# Substitutions at the interface of a nanobody and a PadR family regulator

A helical glycine, with no side chain to cover its backbone, lay among the hydrophobic and charged residues of the modeled binding site. The target was a PadR family transcriptional regulator from Flavobacterium, and the binder was a 114-residue nanobody.

Target sequence: MKPEEIISWIFLALGISSKNEAVGYERISQIADGINHAIPTHKEIQFSINWLISKNLVSKNDKKYSLSENGKILFSKSEIKSQILLSLWKELEHEIKLLNSDIA

Starting nanobody: QVQLQESGGGLVQAGGSLRLSCAASGSTSPILLMGWYRQAPGKQREFVAISIGGLINLAGSVKGRFTISRDNAKNTVYLQMNSLEPEDTAVYYCNVYDPNGKYWGQGTQVTVSA

Predicted starting complex, target first:
């Protein structure tokens, strides 16, 4: 998988799982496994979370993670476009690619 | 410990319909992820459908024929199976993810006769 596809996968898992409270890596991994039928590696989760924090899309509090205000806006924008899980994942990947291309 | 109760399987002729149900109990948290897998004799268990936080996904082989829905108040997931074919014959397993783990039901037999 390309980096933006991995980052969007983890962002989707976090956005679904953290709506009511911040969650740790184990919960992110469970939901990501449900999305893609594959357990993400620790490295994949760590890389994605660090990138998302650097873009102010994810907030960390005491080893738990949730969407930042900007992350919630991005997630909700993509949710409005599709209620189908794989379509939402592709929409989020598109948005992450746009954020990444502005600098590179 | 999460406990799963599947129901709704049975024998049906090709072109018929069945509705499977799976009720989850014993969870201390809201269950975000509920789904269905199936296993035909001599084959590996395969994905059928999943509901995650109100979002859904269906296997390509059942798209347009099966639908998944849930009742969050009852922690119950449903699989509506229409236009059934003999190739749909399998044991259907309910699957849920809870913060404490991944849980499977005992399975319900679906048999589609020609």
């Amino acid at each position: 998988m390309k980096p933006e596809e991995i980052i969007s996968w983890i962002f989707l898992a976090l956005g679904i799982s953290s709506k009511n409270e911040a969650v740790g890596y184990e919960r992110i991994s469970q939901i990501a496994d449900g999305i893609n039928h594959a357990i993400p590696t620790h490295k994949e989760i760590q890389f994605s979370i660090n990138w998302l924090i650097s873009k102010n899309l994810v907030s960390k509090n005491d080893k738990k993670y949730s969407l930042s205000e900007n992350g919630k806006i991005l997630f909700s924008k993509s949710e409005i476009k599709s209620q189908i899980l794989l379509s939402l994942w592709k929409e989020l990947e598109h948005e992450i690619k746009l954020l990444n291309s502005d600098i590179a | 410990q999460v406990q799963l109760q599947e129901s709704g399987g049975g024998l049906v002729q090709a072109g018929g319909s069945l509705r499977l149900s799976c009720a989850a109990s014993g969870s201390t948290s809201p269950i975000l992820l509920m789904g269905w897998y199936r296993q035909a004799p001599g084959k590996q268990r395969e994905f059928v459908a999943i509901s995650i936080g109100g979002l859904i996904n269906l296997a390509g082989s059942v798209k347009g024929r099966f639908t998944i829905s849930r009742d969050n108040a009852k922690n119950t997931v449903y699989l509506q199976m229409n236009s059934l074919e003999p190739e749909d014959t399998a044991v259907y397993y309910c699957n849920v993810y809870d913060p404490n783990g991944k849980y499977w039901g005992q399975g319900t037999q679906v048999t589609v006769s020609a």

All structures and binding effects were computed, so they are plausible estimates and not measurements. Residues are numbered sequentially along each chain, not by an antibody convention.

## Round 1: P99G

P99G removed a CDR3 proline that rested against target R27. Put simply, the substitution was predicted to make the nanobody stick more tightly, and the variant became the current lead. G99 formed a backbone hydrogen bond with target R27, perhaps permitted by the loss of the proline ring. Binder I52 and Y97 also reached target I31, while contacts from binder L33 to target G34 and binder Y97 to target D33 were lost.

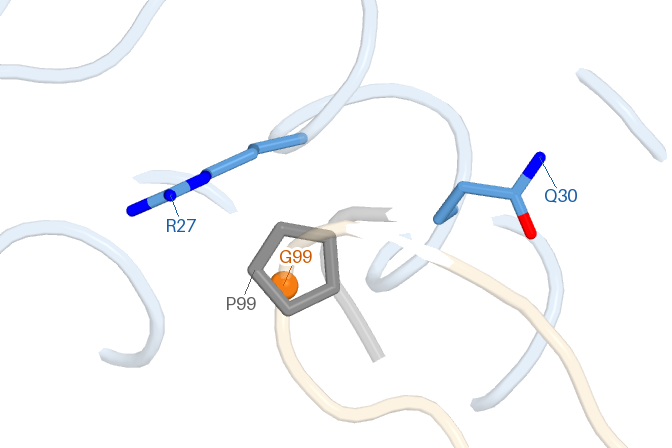
P99G near target R27 and Q30, with the old side chain in gray, the new residue in orange and target residues in blue. Only one of the repeated predictions is pictured each time, with dashes for its possible hydrogen bonds; the text counts only contacts that most of the models share.

## Round 2: I56W

I56W enlarged a CDR2 residue that touched target I84 and paired backbones with L85. In the model, this rendered the binder stickier, and it was kept. W56 preserved those contacts and added a main-chain hydrogen bond with target Q83, suggesting better alignment of CDR2 along the target loop.

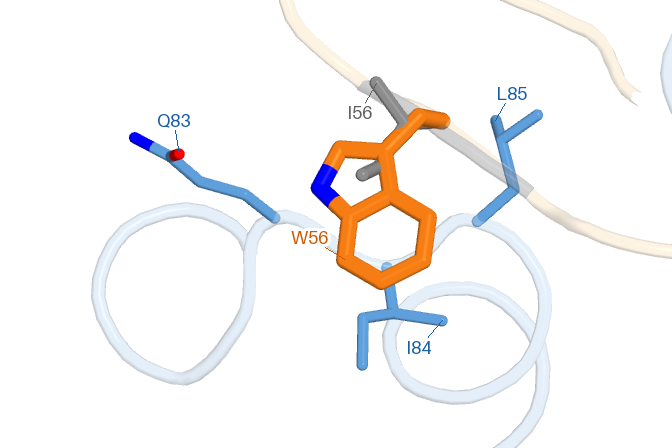
I56W beside target Q83, I84 and L85.

## Round 3: G99A

G99A added a methyl group where the CDR3 backbone bonded to target R27. When modeled, it appeared to impair binding, so glycine stayed. A99 lost that bond and only grazed target R27 and Q30. Because glycine outperformed both alanine and proline, the loop probably needed its conformational freedom.

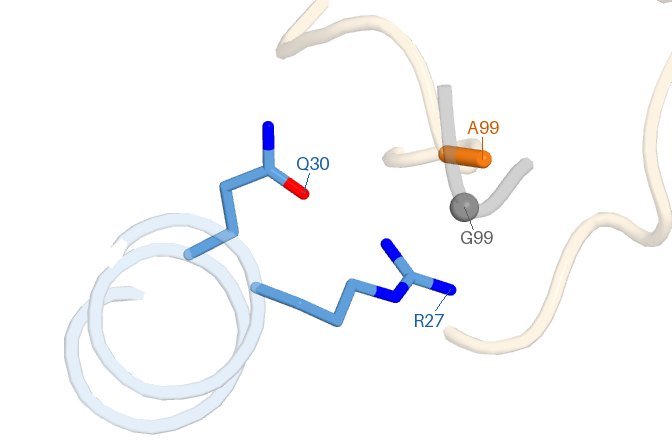
G99A beside target R27 and Q30.

## Round 4: K102R

K102R replaced a CDR3 lysine that hydrogen-bonded to target Q30 and formed a salt bridge with D33. The prediction was a tighter hold, and arginine joined the current lead. R102 had the same partners, so the contacts did not explain the gain, although a guanidinium group generally pairs well with a carboxylate.

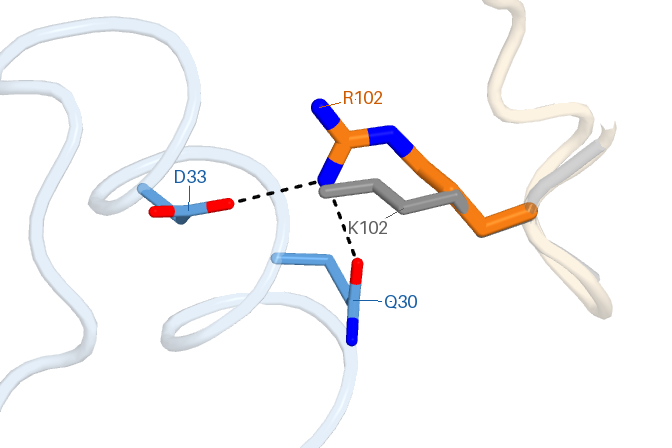
K102R with target Q30 and D33.

## Round 5: G53D

G53D placed an acid at a CDR2 position with no consistent target contact. The modeled binder was about as sticky as before, and the change was not retained. D53 formed a salt bridge with target K19, but its benefit may have been offset by desolvation or by binder L32 leaving target I16.

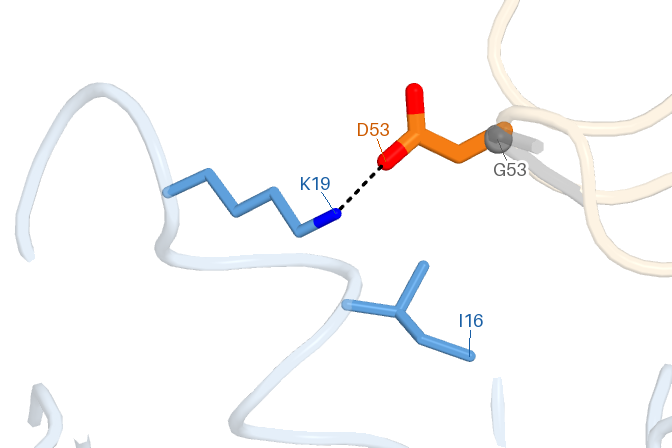
G53D near target I16 and K19.

## Round 6: I52M

I52M altered a CDR2 residue nestled among target I16, I31, G34 and L85. This case appeared to weaken computed binding, and isoleucine remained. M52 kept those neighbors and added target I35, but binder L32 lost target I16 and S17. The longer, more flexible chain may have disturbed adjacent packing.

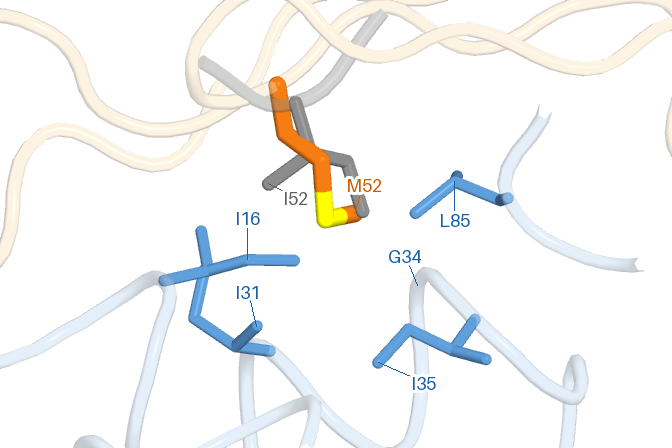
I52M among target I16, I31, G34, I35 and L85.

## Round 7: L33V

L33V shortened a CDR1 leucine that lay against target I31. In short, the nanobody was expected to stick far less tightly, and the variant was dropped. V33 scarcely reached target I31, and binder Y97 lost its packing with target R27 and I31. Valine was probably too short to support this cluster.

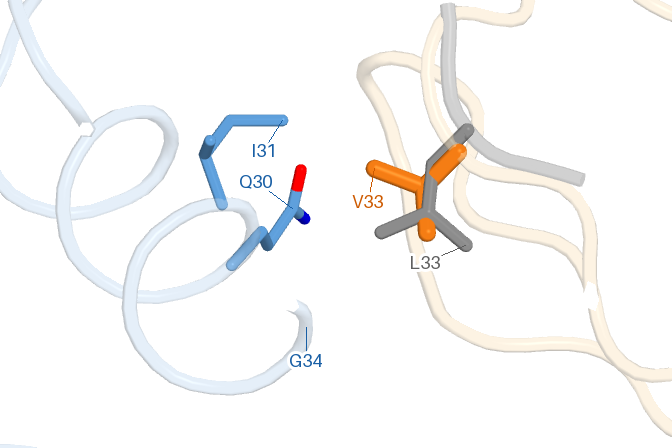
L33V near target Q30, I31 and G34.

## Round 8: L55E

L55E introduced a negative charge where a CDR2 leucine contacted target I16, Q83, L85 and L88. It rendered the binder much less sticky in the prediction and was set aside. The variant could not be placed reliably on the target. Burial of a carboxylate and repulsion from nearby target E79 were possible causes.

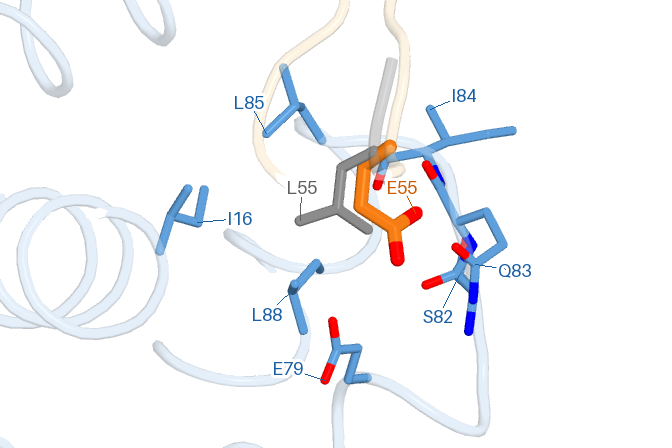
L55E, overlaid on the earlier design's pose, with target residues including I16, E79, Q83, L85 and L88.

## Round 9: G54D

G54D changed a CDR2 glycine that only brushed target Q83. As modeled, it appeared to leave binding essentially unaffected, and the current lead stood. D54 likewise skimmed Q83, suggesting a peripheral position.

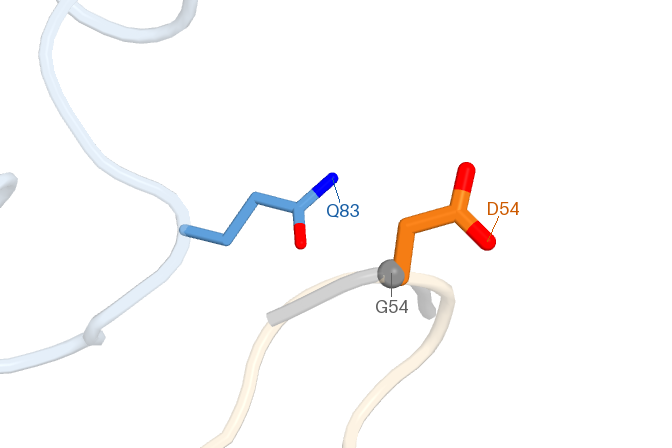
G54D beside target Q83.

## Round 10: L33Y

L33Y put an aromatic ring in place of the CDR1 leucine contacting target I31. The predicted hold became far looser, so leucine was retained. Y33 touched target I31 and G34, but binder L32 shifted from target I16 and S17 to R27, and binder R102 lost its bond to target Q30. Together with the valine result, this suggested a space sized for leucine.

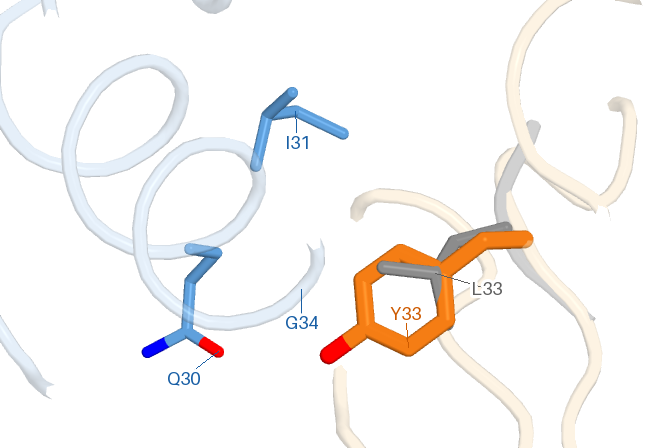
L33Y near target Q30, I31 and G34.

## Round 11: L32F

L32F enlarged the adjacent CDR1 leucine, which touched target I16, S17 and I31. The computed binder was much less sticky, and the change was discarded. F32 made only glancing contact with target I16, R27 and I31. Binder L33 lost target I31 and binder R102 lost its bond to target Q30, as though the ring had unsettled the surrounding fit.

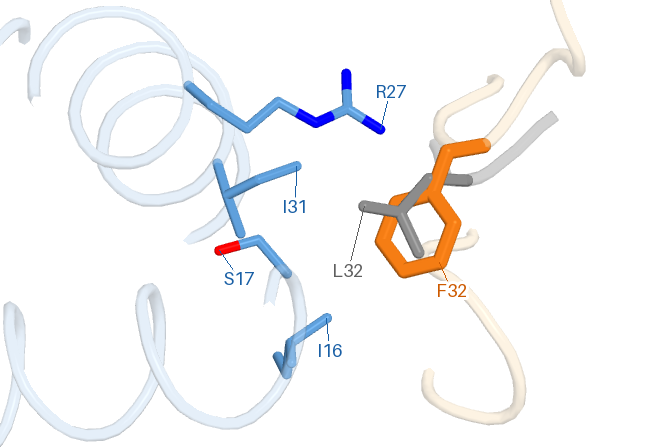
L32F with target I16, S17, R27 and I31.

## Round 12: R102N

R102N exchanged the CDR3 arginine engaging target Q30 and D33 for a short, neutral amide. Modeled binding appeared severely impaired, and arginine stayed. No dependable arrangement of the complex emerged. Since both lysine and arginine had bridged to target D33, positive charge and reach probably mattered.

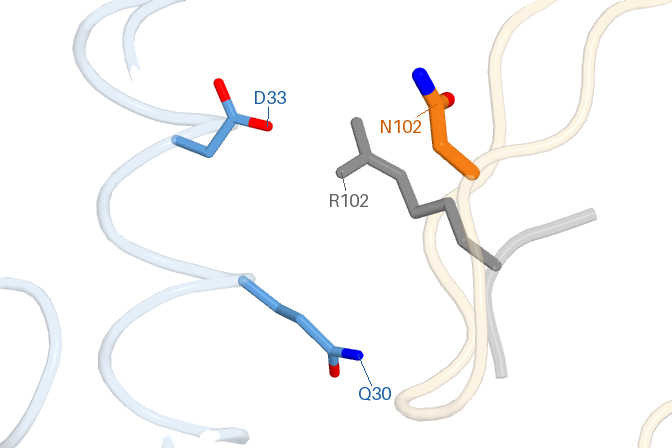
R102N with target Q30 and D33.

## Round 13: L55K

L55K introduced a positive charge at the CDR2 leucine contacting target I16, Q83, L85 and L88. Put simply, the nanobody was predicted to stick more tightly, and this became the current lead. K55 kept those contacts, presumably through its methylene groups, and formed a salt bridge with target E79. That pairing apparently outweighed the like charge of nearby target K19, and it fitted the opposite result with glutamate.

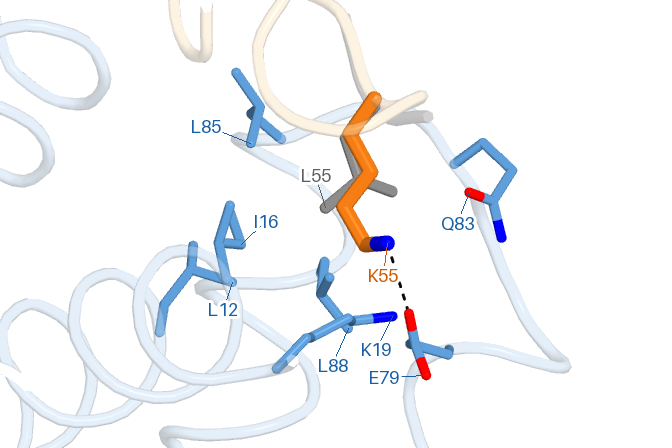
L55K among target residues including I16, K19, E79, Q83, L85 and L88.

## Round 14: Y97L

Y97L replaced a CDR3 tyrosine lying across target R27, Q30 and I31. In the model, it left the binder far less sticky and was not adopted. L97 retained target Q30 and I31 but not R27, and binder L33, I52 and K55 also lost some packing. The broad ring may have helped to seat the neighboring loops.

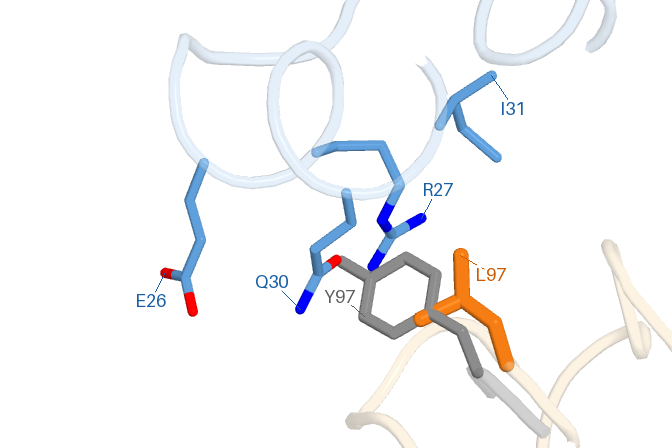
Y97L near target E26, R27, Q30 and I31.

## Round 15: W56E

W56E substituted an acid for the CDR2 tryptophan that covered target I84 and paired backbones with Q83 and L85. Once modeled, it appeared to weaken binding greatly, so tryptophan remained. The variant's placement was too uncertain to assign contacts. The results with isoleucine, tryptophan and glutamate suggested that backbone pairing relied on hydrophobic support against target I84.

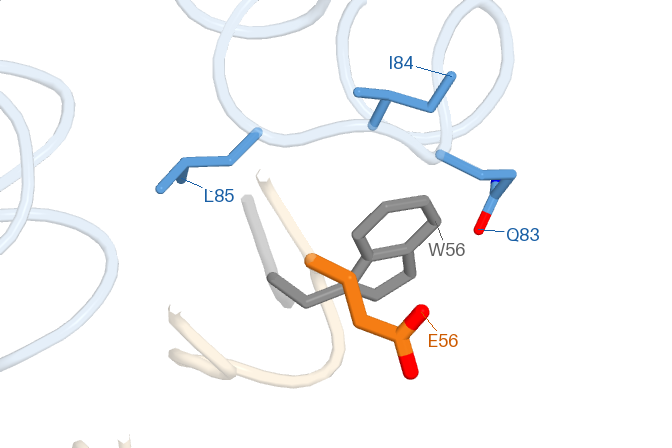
W56E beside target Q83, I84 and L85.

## Round 16: I50Y

I50Y enlarged a CDR2 residue in marginal contact with target G34 and L85. The nanobody was predicted to hold on far less tightly, and the current lead was unchanged. Y50 contacted target G34, I35, H37 and L85 and hydrogen-bonded to the I35 backbone. However, binder L33, I52 and K55 lost target I31, G34 and I16, respectively, so the added bulk probably displaced more useful packing.

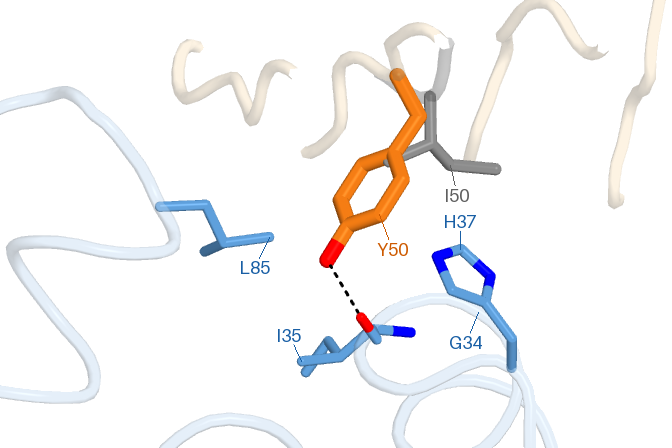
I50Y among target G34, I35, H37 and L85.

## The design with L55K, I56W, P99G and K102R

The best design carried these four substitutions. It was predicted to bind far better than the starting nanobody, and its interface was modeled with confidence.

Final sequence: QVQLQESGGGLVQAGGSLRLSCAASGSTSPILLMGWYRQAPGKQREFVAISIGGKWNLAGSVKGRFTISRDNAKNTVYLQMNSLEPEDTAVYYCNVYDGNGRYWGQGTQVTVSA

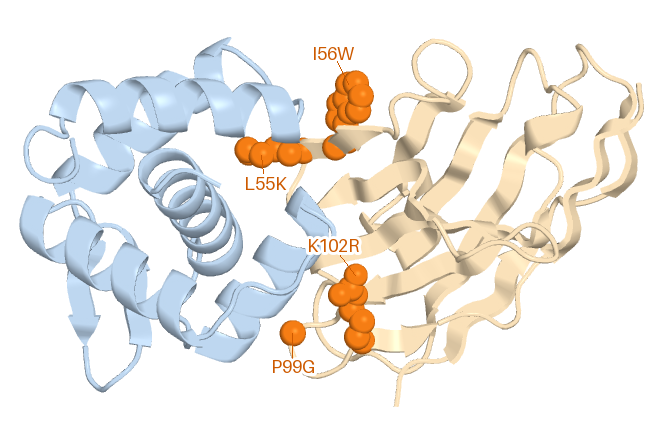
The final complex, with the target in pale blue, the binder in pale orange and side chains differing from the start as orange spheres.

The predictions favored a closely fitted hydrophobic center around target I31, built from binder L32, L33, I52 and the aromatic Y97. Along target Q83 to L86, they favored backbone pairing by a large hydrophobic residue at binder position 56. Binder N57 also touched this stretch, and framework F47 met target H37, but neither was varied.

Long, positive side chains were preferred opposite the target's acids: lysine at binder position 55 for E79, and arginine at 102 for D33. Glycine was preferred at binder position 99, where the backbone bonded to target R27.

The predictions disfavored glutamate at binder positions 55 and 56, a short neutral residue at 102, and the tested changes of size or shape at 32, 33, 50, 52 and 97. New contacts alone did not ensure better predicted binding, particularly when neighboring residues lost their packing.